The target is a DUF424 domain-containing protein.

Target sequence: MAALVNGTTKTLSGSDPMPELLLNERDTAKGRLVSVCDADVLGEEFERGEVSLSIDPAFYDGPTADPQAVLDSLVRCDVANLVGNRAVGLAVEQGLVREESVLEFDGTRHAQLLRM

Starting binder: EPKELSPEKEKALKELIDEFAKKQPDKVKPAFKKLKKDPNLTPDSLKKVMALLGILILQSKDEEAIEEYFDLVKVILN

Predicted starting complex, target first:
Amino acid sequence: MAALVNGTTKTLSGSDPMPELLLNERDTAKGRLVSVCDADVLGEEFERGEVSLSIDPAFYDGPTADPQAVLDSLVRCDVANLVGNRAVGLAVEQGLVREESVLEFDGTRHAQLLRM
Amino acid sequence: EPKELSPEKEKALKELIDEFAKKQPDKVKPAFKKLKKDPNLTPDSLKKVMALLGILILQSKDEEAIEEYFDLVKVILN
């Protein structure tokens, strides 16, 4: 199906209108660290009581990755940080993170995946 | 998988929380005060403690702290 926008034709794709996922992979002396965040939370700050979560681009910015690439990275990591409703939801849906372990902030969710 | 922590693992966790509290007292102590009073660290409360430590440590750019966190993960999850 085609939809008209501003007098031009735009073909609708079958992709979801979800935020892009950003994937950052880093090897440390003690193991592989992966960070995944929704692109729309990058650079934001969220609070949960006295704890704040800053989505520092120096730590979280990285190439976009489709969900399968993210899942492949998560099953190979030693530790992963996940921020955003899409990133966290993906890990919960796949059973990599239990919903009870998800931390809710005032506008996003955080979860951690620990594999060793 | 959800089991009580061994006394050795519980002690290691409490010592590491106290160590990191010295580095970031304004953030770590309030976040973990109620959890340290828990007479039983359950697997669910442990995962939340590890996630809070991760927020504070893994984004700190402190390589020594990050390595200590990885060592803790190995102790806690095995």
């Amino acid at each position: 199906m085609a939809a008209l926008v501003n007098g031009t034709t735009k073909t609708l794709s079958g992709s979801d209108p979800m935020p892009e996922l950003l994937l950052n992979e880093r090897d440390t002396a003690k193991g592989r660290l992966v960070s995944v965040c929704d692109a729309d939370v990058l650079g934001e700050e969220f609070e949960r009581g006295e704890v704040s979560l800053s989505i520092d681009p120096a730590f979280y910015d990285g190439p976009t990755a489709d969900p399968q690439a993210v899942l492949d990275s998560l099953v190979r990591c030693d530790v992963a940080n996940l921020v955003g409703n899409r990133a966290v939801g993906l890990a919960v849906e796949q059973g990599l993170v239990r919903e009870e372990s998800v931390l809710e902030f005032d506008g996003t969710r955080h979860a951690q995946l620990l594999r060793m | 998988e959800p089991k009580e922590l061994s006394p050795e693992k519980e002690k290691a966790l409490k010592e590491l929380i106290d160590e990191f509290a010295k580095k970031q007292p304004d953030k770590v102590k309030p976040a973990f005060k109620k959890l340290k009073k828990d007479p039983n660290l359950t697997p669910d409360s442990l995962k939340k403690v590890m996630a809070l430590l991760g927020i504070l440590i893994l984004q700190s750019k402190d390589e020594e702290a990050i390595e200590e966190y990885f060592d803790l993960v190995k102790v806690i999850l095995n």

All the structures and binding outcomes described here are computational predictions, not measurements.

The first trial combines E1->K, Q59->I and F70->I in the binder, and the modelled interface deteriorates sharply. No reliable pose emerges, so only the old contacts can guide us. E1 has no steady partner, but Q59, on helix 3, lies against target F59 and Y60 and hydrogen-bonds to Y60. F70, on helix 4, spreads over target K30, G31, R32, L33, V79 and M116. Isoleucine offers neither an amide nor a broad ring, so either loss could be responsible.

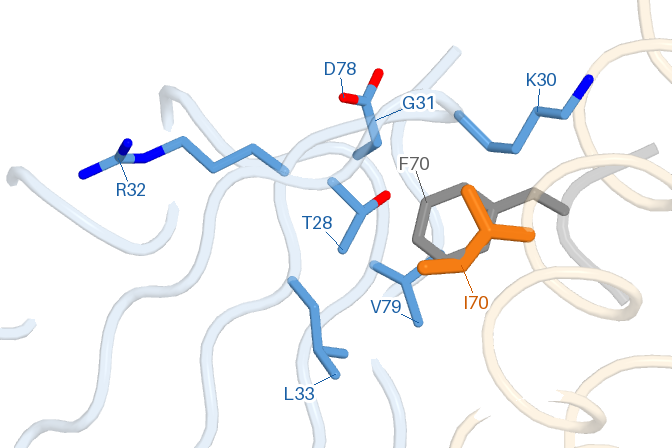
F70->I beside target K30 to L33 and V79, with the old side chain gray, the new one orange and target residues blue. These views use one predicted model apiece and draw its polar contacts as dashes; the discussion ignores those that don't recur across predictions.

Trial 2 makes I66->F, E67->A and L77->I, all on helix 4. The modelled interface deteriorates, leaving the binder's placement uncertain. In the parent sequence, still the starting design, I66 grazes target R26 and T28, E67 rests on A29 and K30, and L77 meets L114. Added bulk, a shortened side chain and beta branching within a helix are all plausible costs.

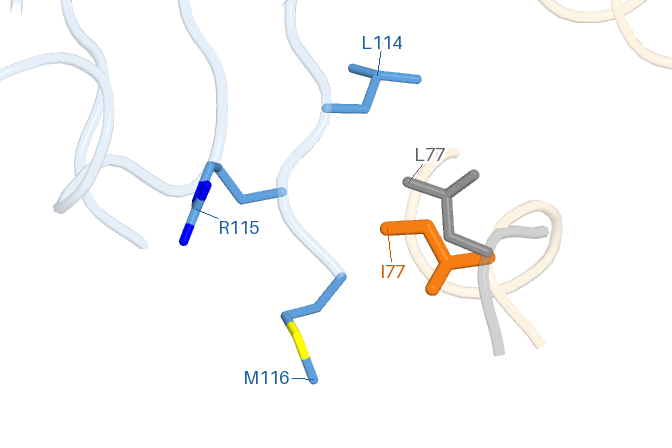
L77->I near target L114, R115 and M116.

With L52->F and Q59->M in trial 3, the modelled interface again deteriorates. There is no dependable pose to inspect. Binder L52 sits against target V51 and L103, where a rigid ring may fit poorly, while methionine keeps roughly the reach of Q59 without its hydrogen bond to target Y60.

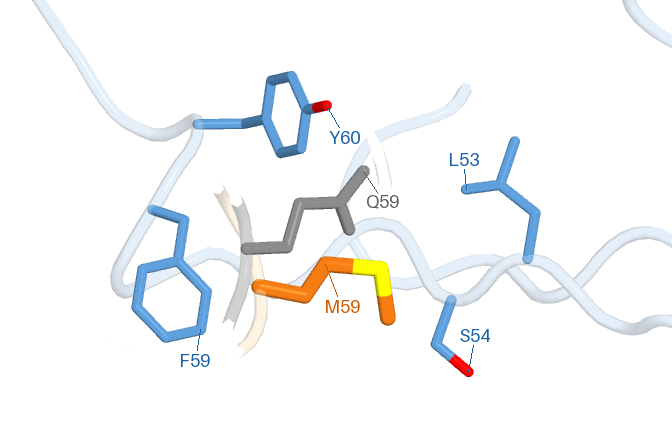
Q59->M near target L53, S54, F59 and Y60.

Trial 4 tests E1->N alone, and the modelled interface is essentially unchanged. Neither side chain at the binder's N-terminus makes lasting contact with the target, and the parent sequence stays as it is.

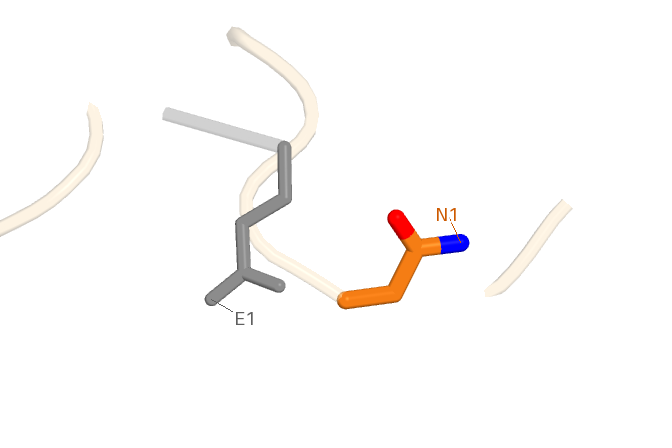
E1->N, with the old binder laid onto the new pose and no target residue close enough to draw.

Y69->M follows in trial 5, where the modelled interface deteriorates severely. Binder Y69 hydrogen-bonds to target Q112 from helix 4, and its replacement yields no convincing pose. This single substitution suggests that a flexible hydrophobic chain cannot stand in for the hydroxyl, the ring, or both.

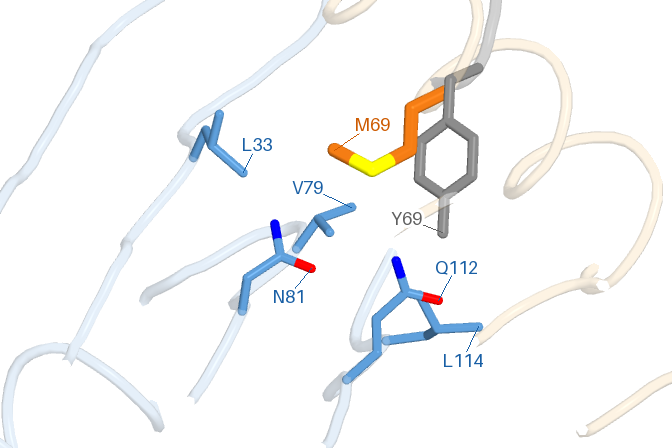
Y69->M among target L33, V79, N81, Q112 and L114.

In trial 6, D71->T and K74->M make the modelled interface deteriorate greatly. Binder D71 forms a salt bridge with target K30, and K74 lies along target M116. Methionine could in principle keep that packing, but threonine cannot supply the charge. The lost salt bridge is a reasonable suspect, although the paired substitutions and uncertain pose leave this open.

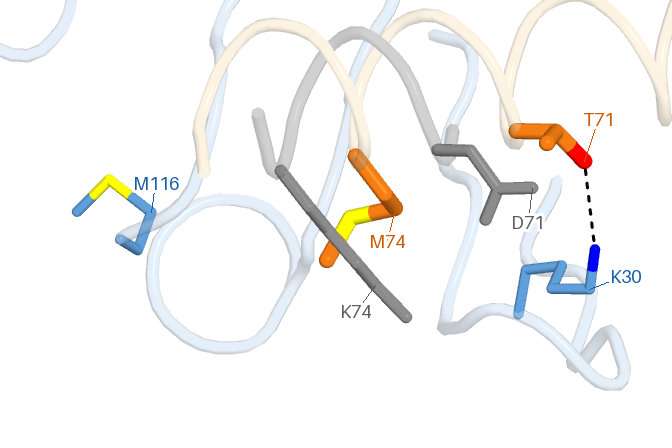
D71->T and K74->M beside target K30 and M116.

Trial 7 brings together E1->N, A31->L and K74->R, and the modelled interface improves. N1 has no steady contact, nor does L31 on helix 2, where alanine brushed target V51. R74 keeps the packing on target M116 and adds a hydrogen bond to the backbone of target K30, as suits a long side chain with several donors. That is the likeliest explanation, though it is not tested alone. The gain comes despite binder K34 and K48 now sitting near the like-charged target R48. All three substitutions enter the parent sequence.

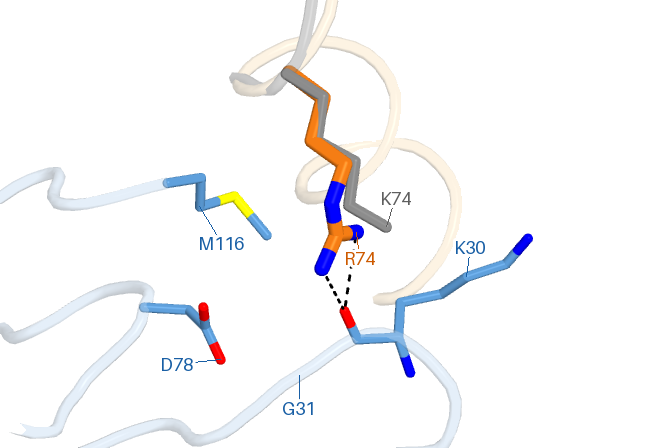
K74->R near target K30, G31, D78 and M116.

The modelled interface deteriorates markedly with K47->L, Y69->T and R74->M in trial 8. No trustworthy pose results. Binder K47 rests on target S101 close to R98, so leucine should relieve some repulsion. However, threonine is probably too short to reach target Q112, and methionine cannot donate to the K30 backbone. The result echoes the earlier replacement of Y69.

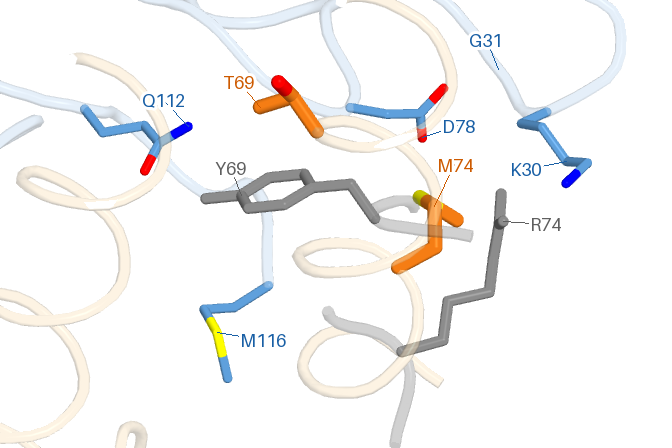
R74->M and Y69->T near target K30, G31, D78, Q112 and M116.

Trial 9 pairs M50->Y with Q59->S on helix 3; the modelled interface deteriorates steeply. In the current parent sequence, M50 only skims target Q112, while Q59 hydrogen-bonds to the backbone of target S54 and leans on F59 and Y60. Serine may fall short of these partners, or tyrosine may crowd its site. With the pose unresolved, we cannot tell which.

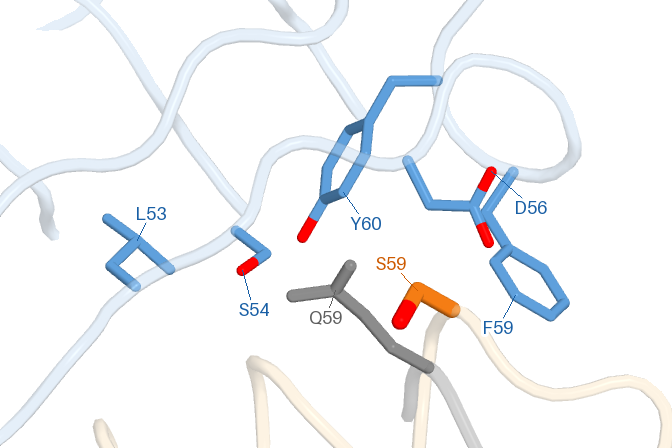
Q59->S near target L53, S54, D56, F59 and Y60.

For E67->F and L77->P in trial 10, the modelled interface deteriorates heavily. The binder again has no secure placement. E67 lies on the target's A29–K30 loop, where a ring may be awkward, and L77 covers target L114 and M116. Proline would shrink that hydrophobic contact and could distort the end of helix 4.

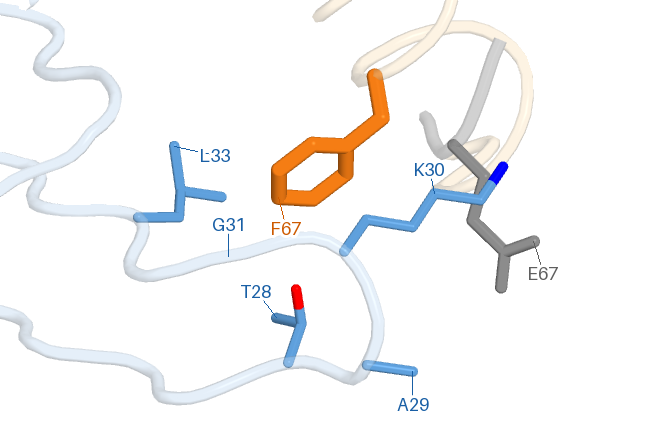
E67->F beside target T28 to G31 and L33.

Trial 11 introduces E67->D and F70->M, and the modelled interface deteriorates. The shorter D67 keeps target K30 but loses A29. M70 holds target K30, G31 and V79 while giving up R32, L33 and M116, suggesting that a narrow chain cannot cover what the ring does. Binder D44 also loses its salt bridge to target R98, and V73 its packing on M116.

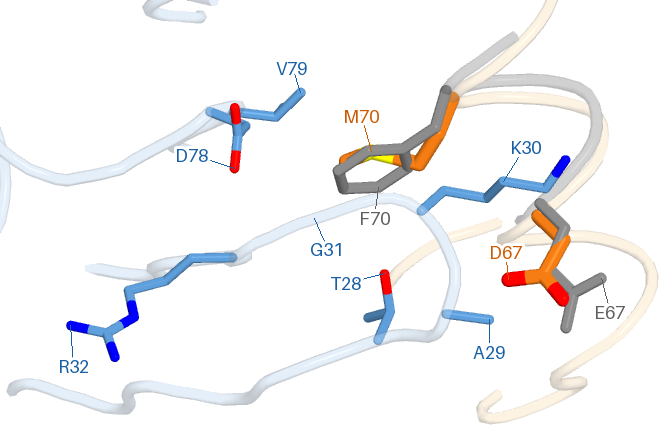
F70->M and E67->D near target T28 to R32, D78 and V79.

Under K33->L, K48->E and F70->L in trial 12, the modelled interface also deteriorates. Binder position 33 loses only a glancing contact with target E50. E48 turns repulsion from target R48 into a salt bridge, but no longer packs on L103. L70 retains just target K30 and V79, and the bridge from binder D44 to target R98 disappears. Lost packing may outweigh the better charge pairing, though K48->E cannot be judged separately.

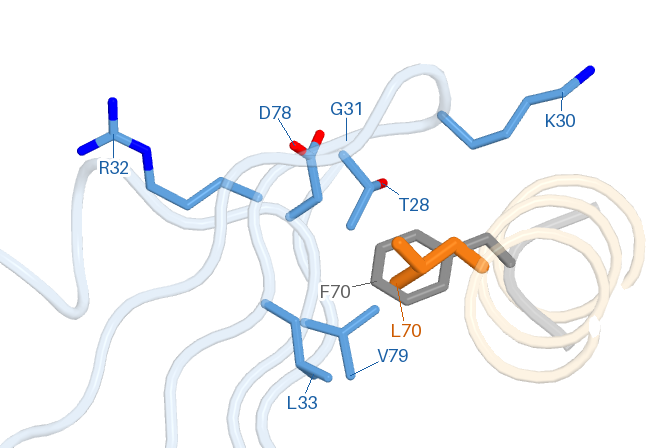
F70->L near target T28, K30 to L33, D78 and V79.

Trial 13 carries K33->Y, K48->R and L52->R. The modelled interface deteriorates drastically, with no credible pose. Binder K33 is peripheral, whereas K48 and L52 both lie on target L103. Arginine at 48 preserves the repulsion from target R48, and arginine at 52 puts a charge on a hydrophobic patch, probably the greater cost.

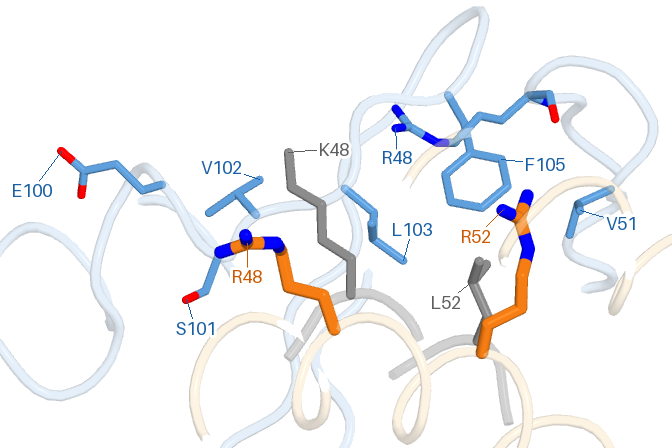
K48->R and L52->R laid onto the earlier design's pose, near target R48, V51, L103 and F105.

With G54->L alone in trial 14, the modelled interface improves greatly. The binder's glycine just approaches target Q112, while leucine lightly touches V79, N81 and Q112. Such slight contacts hardly explain the size of the gain. Leucine may fill a gap and stabilize helix 3, since it favors helices far more than glycine does. Nearby, binder Q59 gains a hydrogen bond to the target S52 backbone and K61 forms a salt bridge with target D56, although some packing on target A29, L33 and F59 is lost. L54 joins the parent sequence.

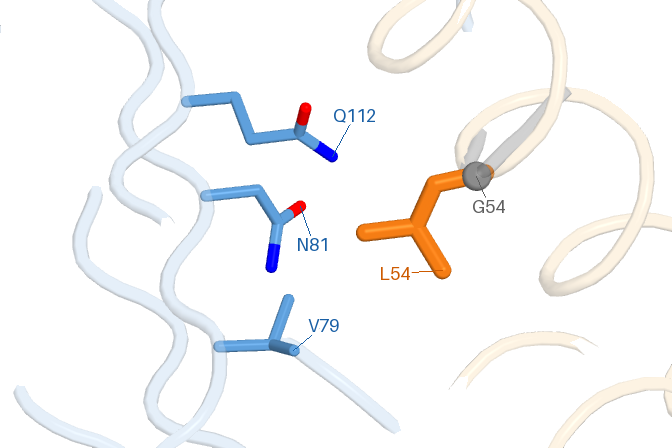
G54->L beside target V79, N81 and Q112.

Trial 15 combines K3->Y with Q59->N, and the modelled interface improves. Binder K3 has no steady partner, but Y3 packs from the N-terminal loop onto target L114. N59 gives up glutamine's packing on target S54 yet keeps the hydrogen bonds to the S52 and S54 backbone, so a shorter amide evidently still reaches this strand. Binder K48 also gains a hydrogen bond to the target E100 backbone. Either substitution could account for the gain, and both are carried forward.

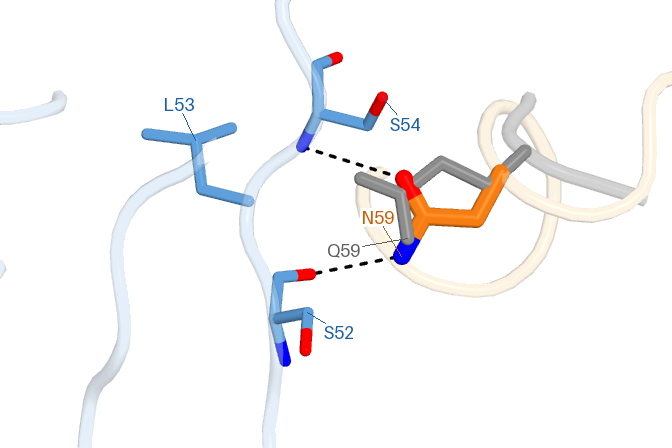
Q59->N beside target S52, L53 and S54.

L56->Q, in trial 16, makes the modelled interface deteriorate. Both side chains merely brush target V51, and binder E67 even gains contacts with target T28 and A29, so the contacts do not explain the decline. Leucine may help support the binder's own fold, and it is retained.

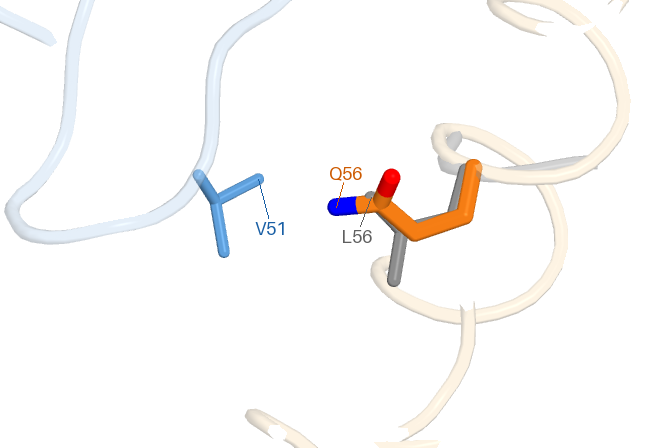
L56->Q near target V51.

The best design is that of trial 15, carrying E1->N, K3->Y, A31->L, G54->L, Q59->N and K74->R. Its modelled interface is confidently placed and much improved over the start.

Final binder: NPYELSPEKEKALKELIDEFAKKQPDKVKPLFKKLKKDPNLTPDSLKKVMALLLILILNSKDEEAIEEYFDLVRVILN

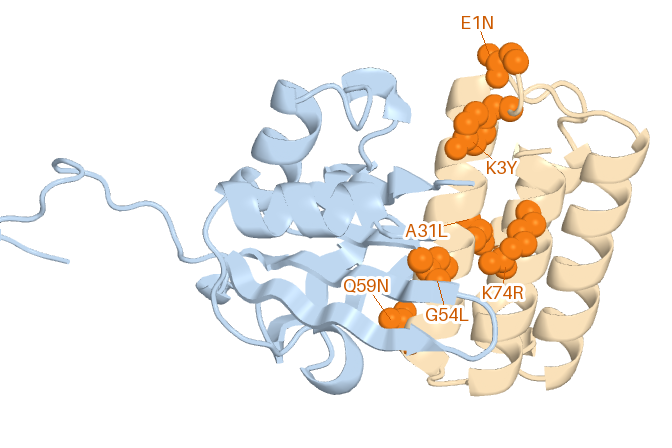
The final complex, with the target pale blue, the binder pale orange and the side chains that differ from the start as orange spheres.

For this target, the predictions favor a hydrophobic face on binder helices 3 and 4, edged with polar contacts. On helix 3, L52 covers target V51 and L103, I55 meets L53, F105 and H110, and L58 meets F59. Position 54 prefers leucine to glycine, the clearest single gain, and position 59 appears to suit an amide that can bond to the target S52 and S54 backbone.

On helix 4, the predictions favor phenylalanine at 70, across target K30 to L33 and V79, and tyrosine at 69 for Q112. An acid at 71 and arginine at 74 hold target K30 by side chain and backbone. Binder Y3, M50, V73 and L77 gather around target L114, while D44, K61 and E63 pair with target R98, D56 and R26, though these three bridges are never tested directly.

The best-supported substitutions to avoid are Y69->M and L56->Q, each tested alone. Smaller side chains at 70, a charge at 52, loss of the amide at 59 or the acid at 71, methionine at 74 and proline at 77 also look unfavorable, but that evidence comes only from combined substitutions.